Engineer: The target is a bacterial N-acetyltransferase: MKNGFTISTDKNKLDVDTIHDYLCNRSYWGKGRTIEVVQKSIDHSLCFGVYDENDHFFGFARVVTDYTVFAYLMDLFILEPYRNRGIGKKLVDHIVNDASFTDIRFWRLDTMDAHGLYRKYGFKEPARPERIMEKRKISN

The starting nanobody, numbered sequentially along its chain, is: QVQLQESGGGLVQAGGSLRLSCAASGNISRISLMGWYRQAPGKEREFVAAIYKDGGALYADSVKGRFTISRDNAKNTVYLQMNSLKPEDTAVYYCASITGRYWGQGTQVTVSS

Folding the sequences together gives this model.
Amino acid sequence: MKNGFTISTDKNKLDVDTIHDYLCNRSYWGKGRTIEVVQKSIDHSLCFGVYDENDHFFGFARVVTDYTVFAYLMDLFILEPYRNRGIGKKLVDHIVNDASFTDIRFWRLDTMDAHGLYRKYGFKEPARPERIMEKRKISN
Amino acid sequence: QVQLQESGGGLVQAGGSLRLSCAASGNISRISLMGWYRQAPGKEREFVAAIYKDGGALYADSVKGRFTISRDNAKNTVYLQMNSLKPEDTAVYYCASITGRYWGQGTQVTVSS
């Protein structure tokens, strides 16, 4: 199995149409997002694109961060033909060890079914869940 | 807005060949990665093959060397040439965008021994 791929933070290389389409079909909170909303999210995040040997886009993640205190890992995906090759793990490893984040005091993310993956990189259920509050915009 | 319709399935003897077609009713030129999945009775759907707009192709290990995916932009159609068919290739084959947004209704392929 060949694992040749490149991770890049160059936003000009991102396949925004594919990112938009994937997020709308896989994310319950991304349902109904316009491409303009996705682009604005990309503009305000550090984004990681994953590319095969022929420079084809096949994976993505973004980090919302102030680069010093807090980072939120969002929208991580690998397109299905590239799954089960350890690429998702290598992408997480690349992100959490990026030199831009050496000062980050804590990270957060949401996951429905990848807890085991993230535990390998020190993510745990919140130690004090009673301190976490959320406000959701209600869809009518 | 894209609707996908598969054709070309059927019954074939082991060692035989079939060519599946996937006609799109909408413009697929913007869809980066089109492909085929299959689902055998009692099994989960599995990836078979995918093709980028530039013709770059990807295959599941189980079909590599036997199946060839291709794309005809003038006809807005994706093809799967299936050679050296085996009974374990028996399944309903689905055309899809790899992001999962568009799916065809499926076409049955049955390979007899």

Analyst: All structures and binding effects here come from computer modelling, not measurement.

Engineer: What does Y52I/R101K do? The binder's Y52, in CDR2, lies against target H56 and Y82 and hydrogen-bonds to Y82 and the F57 backbone. In CDR3, R101 touches target N25 and forms a salt bridge with D21.

Analyst: This mutant is predicted to bind much more weakly, with no reliable pose. Isoleucine lacks tyrosine's ring and hydroxyl, while lysine keeps the charge, so I suspect position 52, though the pairing leaves that open.

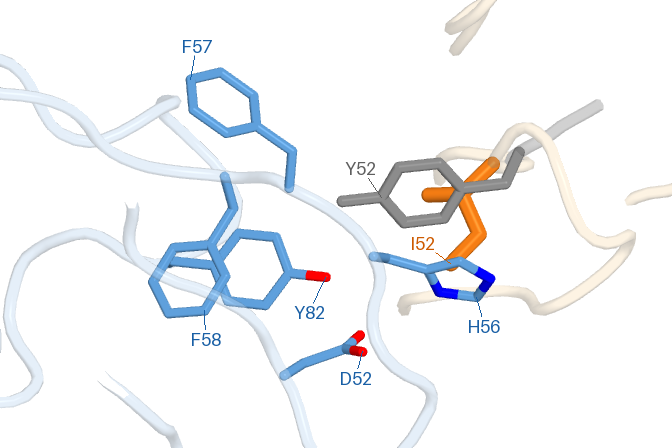
Y52I on the earlier pose near target H56, F57 and Y82, with the old side chain gray, the new one orange and target residues blue. Here and below, any dashes link polar atoms that lie close in one sampled model; some don't hold up in repeat predictions, and the text doesn't count them.

Engineer: And Y52S/T99H? The binder's T99, in CDR3, rests against target T18, D21 and Y22.

Analyst: Computed binding drops steeply, and the model cannot place the binder with confidence. Serine may leave a gap where the ring was, or histidine may crowd the target helix.

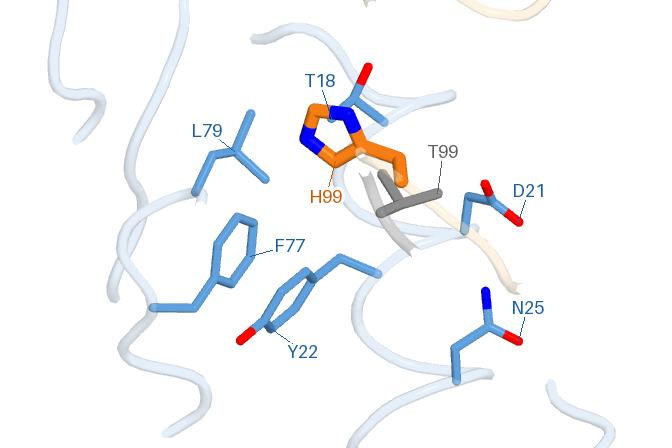
T99H on the earlier pose, near target T18, D21 and Y22.

Engineer: What about L58F/G100L? The binder's L58, in CDR2, contacts target P81 and Y82, while G100 in CDR3 only grazes N25 and R26.

Analyst: It is predicted to bind far more weakly, with no trustworthy pose. Both mutations add bulk, and either could overfill its site.

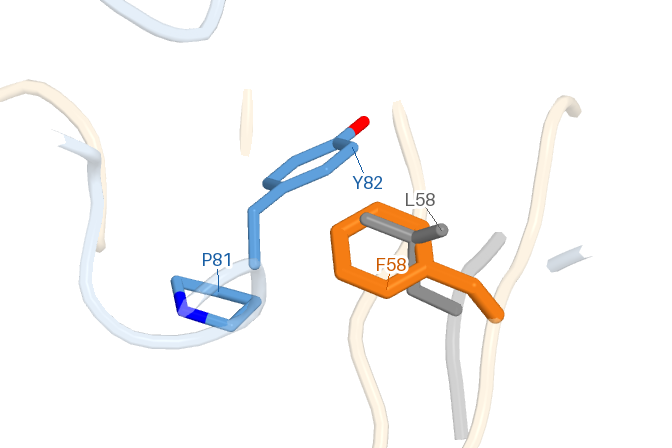
L58F beside target P81 and Y82.

Engineer: Next is Y52W/I98V, changing that tyrosine along with CDR3's I98, which touches target P81.

Analyst: Computed binding goes up, and this becomes the template. W52 lies against target H56 and Y82 and hydrogen-bonds to both, although the bond to F57 goes and binder D54 loses its packing against H56. V98 still touches P81, and its backbone bonds to target R26. The broader ring plausibly suits this aromatic patch, but either mutation could supply the gain.

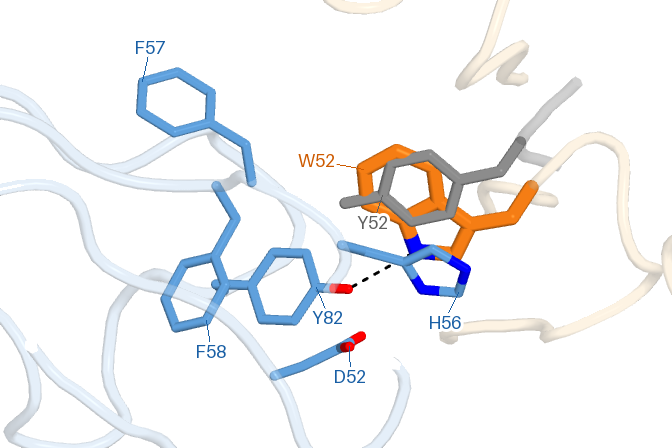
Y52W among target H56, F57 and Y82.

Engineer: What if W52K replaces the ring that meets target H56 and Y82?

Analyst: Predicted binding falls sharply. Lysine forms a salt bridge with the target's D52 and still touches H56, but Y82 is abandoned and binder D54 loses its hydrogen bond to H56. A charge pair apparently cannot replace a broad ring here.

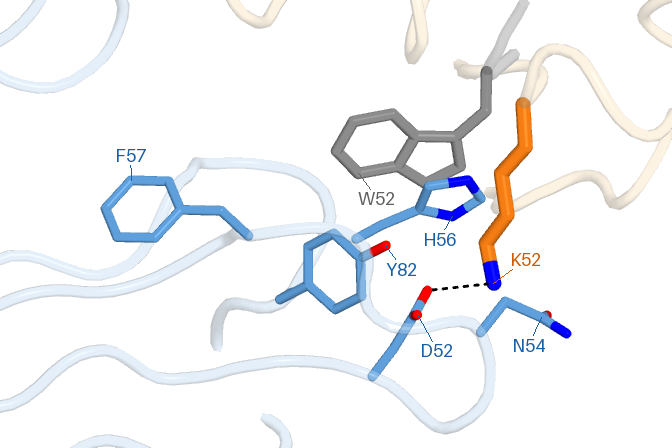
W52K near target D52, H56 and Y82.

Engineer: How about R101K alone? The arginine has its salt bridge to target D21.

Analyst: It is predicted to bind more tightly, so K101 joins the template. Lysine makes the same bridge, and the contacts don't explain the gain. The result does strengthen the suspicion that Y52I caused the earlier loss.

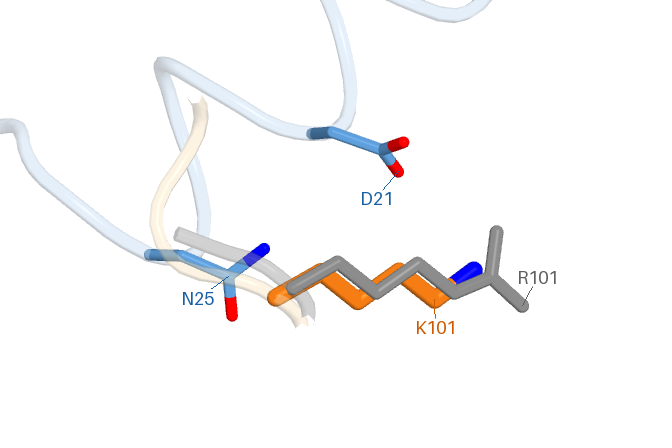
R101K beside target D21 and N25.

Engineer: Then K101Y, at that same bridge to target D21?

Analyst: Computed binding goes down. Tyrosine settles against target D21, C24 and N25. Elsewhere, binder R30 pairs with D17, S32 bonds to D15 and T99 touches Y22, while A50 leaves P81. These additions seem not to repay the loss of a positive charge near D21.

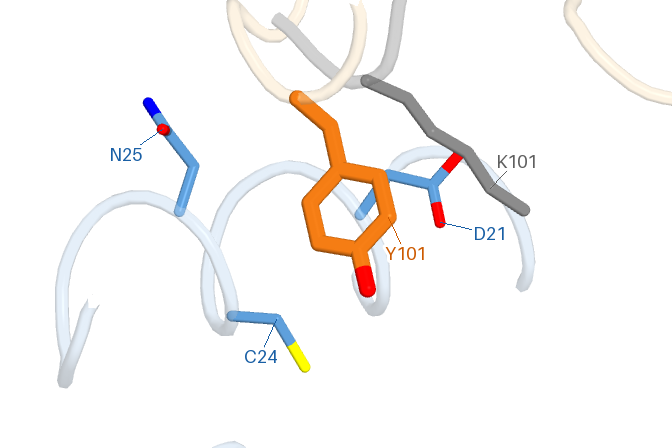
K101Y against target D21, C24 and N25.

Engineer: What happens with G56V/T99P? The binder's G56, in CDR2, has no consistent contact, and T99 touches target T18 and D21.

Analyst: This mutant is predicted to bind more tightly and becomes the template. V56 reaches target H56, while P99 adds Y22 and L79 to threonine's contacts. Binder R30 gains a salt bridge with D17, and K101 trades its bridge for a backbone hydrogen bond to D21. The V98 bond to R26 and binder F47's contact with E80 disappear. Extra nonpolar contact probably helps, and proline may stiffen the loop, but the two contributions can't be separated.

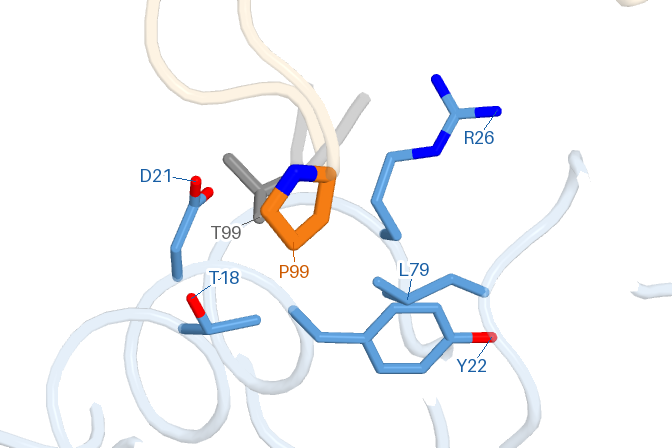
T99P among target T18, D21, Y22 and L79.

Engineer: And M34V/V98I? The binder's M34, in CDR1, has no lasting target contact, and V98 touches target P81.

Analyst: Computed binding is about the same, so the template stays. Isoleucine also touches P81, and V34 stays clear of the target. The binder's G100 backbone gains a bond to D21, while R30 loses its bridge. Either branched residue seems adequate at 98.

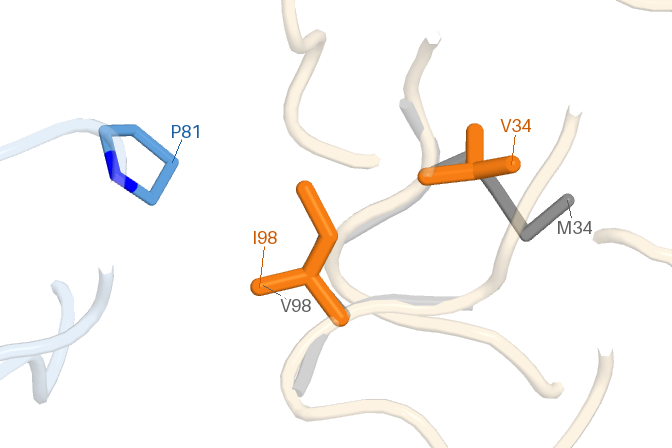
V98I and M34V, with target P81.

Engineer: What does D54L do? The binder's D54, in CDR2, hydrogen-bonds to target H56.

Analyst: It is predicted to bind much more weakly, and no dependable pose emerges. Leucine cannot make that bond, and aspartate may also help shape the CDR2 turn.

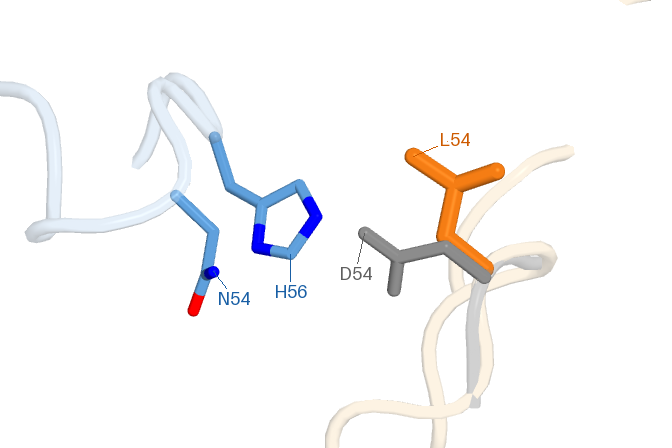
D54L on the earlier pose, near target N54 and H56.

Engineer: What about M34V by itself, away from the target?

Analyst: Predicted binding is essentially unchanged, and we keep methionine. Valine makes no steady contact either. The bridge from binder R30 to target D17 vanishes again, suggesting it contributes little.

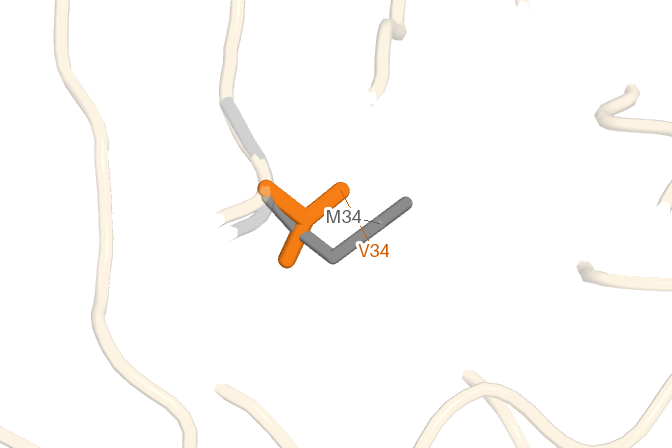
M34V, with no target residue close enough to show.

Engineer: Suppose K101R restores arginine, where lysine's backbone now bonds to target D21.

Analyst: Computed binding holds level, and K101 stays. Arginine keeps that bond, leans against D21 and adds a hydrogen bond to target H20, without evident benefit. Lysine's earlier advantage seems to depend on the surrounding residues.

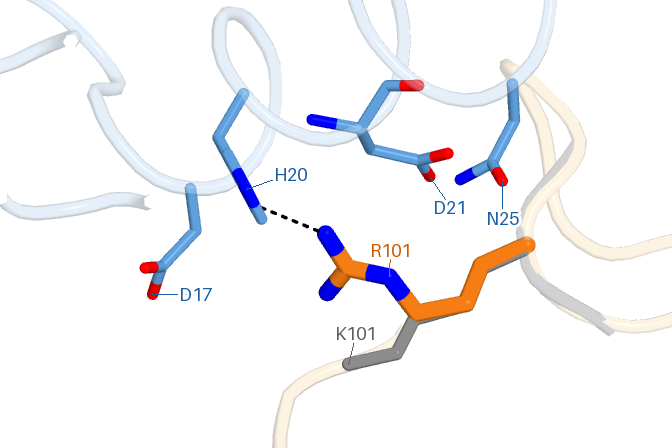
K101R near target H20, D21 and N25.

Engineer: And G100Y? The glycine only brushes target D21, N25 and R26.

Analyst: Computed binding goes down a long way. Tyrosine hardly meets D21. Binder V56 and K101 pick up target N54 and N25, respectively, but binder Y37 loses its hydrogen bond to E80, V98 leaves P81 and P99 leaves Y22. A side chain here probably disturbs how CDR3 sits.

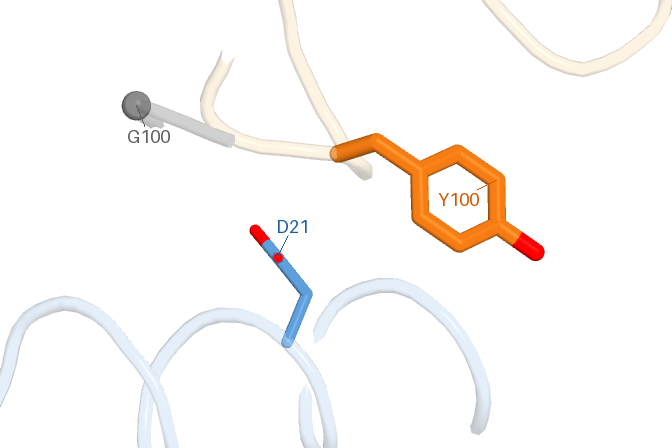
G100Y near target D21, with the old binder laid onto the new pose.

Engineer: How does V56N/P99W fare? Binder V56 touches target H56, and P99 nestles among T18, D21, Y22 and L79.

Analyst: It is predicted to bind far more weakly, with no convincing placement. Tryptophan may be too large for proline's niche, echoing the mutant with histidine there, but asparagine at 56 could also be responsible.

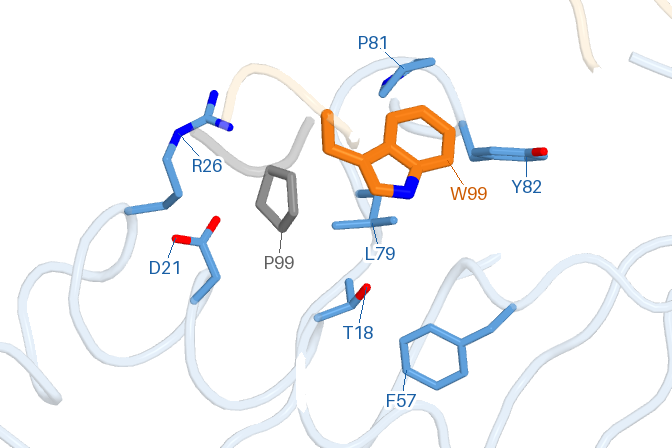
P99W near target T18, D21 and L79.

Engineer: Now W52L/K101Q, changing the ring against target H56 and Y82 and the residue whose backbone bonds to D21?

Analyst: Predicted binding drops heavily, and the pose is uncertain. Leucine removes the ring and its hydrogen bonds, while glutamine removes a charge. Either could hurt, though every nonaromatic residue tried at 52 has come with a large loss.

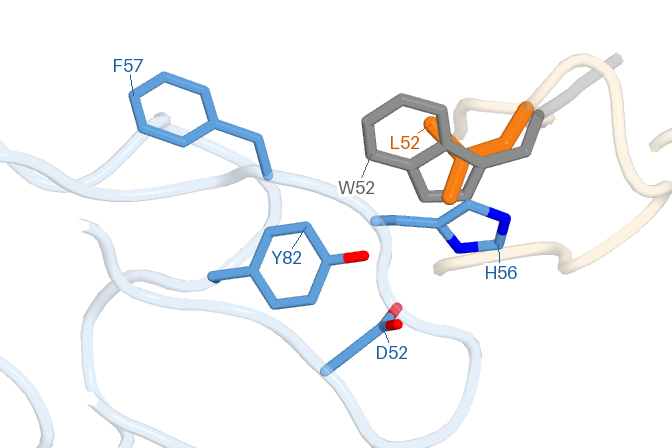
W52L on the earlier pose, near target H56 and Y82.

Engineer: What about D54Q/G100S? Binder D54 bonds to target H56, and G100 skims D21, N25 and R26.

Analyst: This mutant is predicted to bind much more weakly. Glutamine keeps the bond to H56 and serine touches R26, so the contacts offer no explanation. Aspartate's charge or short reach may matter, or the loop may need glycine's backbone freedom.

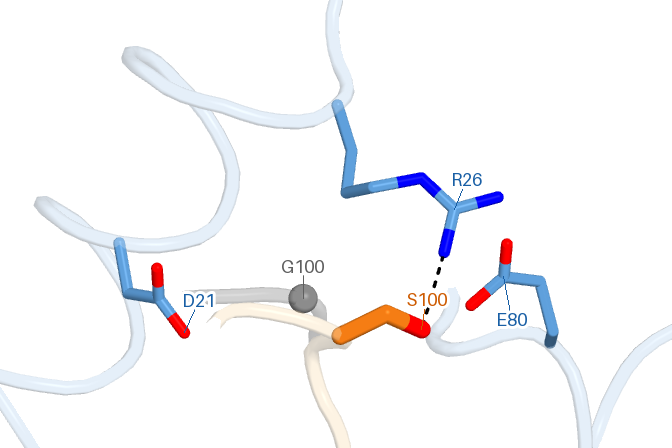
G100S near target D21, R26 and E80.

Engineer: And K101Y on the present template, where lysine's backbone bonds to target D21?

Analyst: Computed binding goes down sharply, a larger loss than on the earlier template. Tyrosine keeps the backbone bond and rests against D21, so lost contacts don't account for it. A positive charge near this acidic residue may help even without a salt bridge.

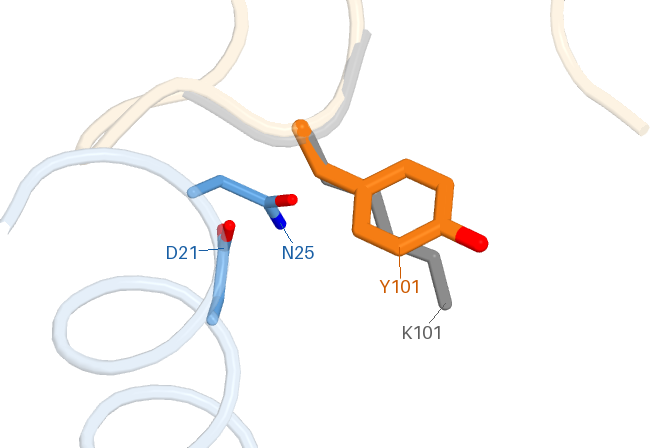
K101Y beside target D21 and N25.

Engineer: Which design comes out best overall?

Analyst: The template carrying Y52W/G56V/I98V/T99P/R101K, which has a confidently modelled interface and is predicted to bind much more tightly than the start: QVQLQESGGGLVQAGGSLRLSCAASGNISRISLMGWYRQAPGKEREFVAAIWKDGVALYADSVKGRFTISRDNAKNTVYLQMNSLKPEDTAVYYCASVPGKYWGQGTQVTVSS

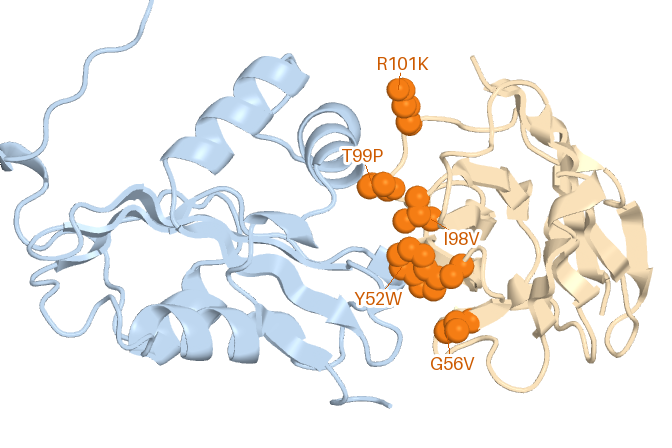
The final complex, with the target pale blue, the binder pale orange and the changed side chains as orange spheres.

Engineer: What does this target want from a binder?

Analyst: Around target H56 and Y82, the predictions favor an aromatic residue able to hydrogen-bond at binder position 52, with aspartate at 54. The best design uses tryptophan at 52 and valine at 56, though each arrived alongside another mutation.

Target P81 is covered by binder F47, A50, L58 and V98, with isoleucine apparently also acceptable at 98. Framework Y37 hydrogen-bonds to target E80. Of these, Y37, F47 and A50 are never varied, so their importance rests on modelled contacts.

Along the target helix bearing T18, D21 and Y22, the predictions favor a compact residue such as proline at binder position 99, glycine at 100, and lysine or arginine at 101. They argue against nonaromatic residues at 52, leucine at 54 and tyrosine at 100 or 101, and less certainly against bulky rings at 58 or 99. An added salt bridge or hydrogen bond is no guarantee of tighter predicted binding, especially when it costs the contacts around target H56, Y82 or P81.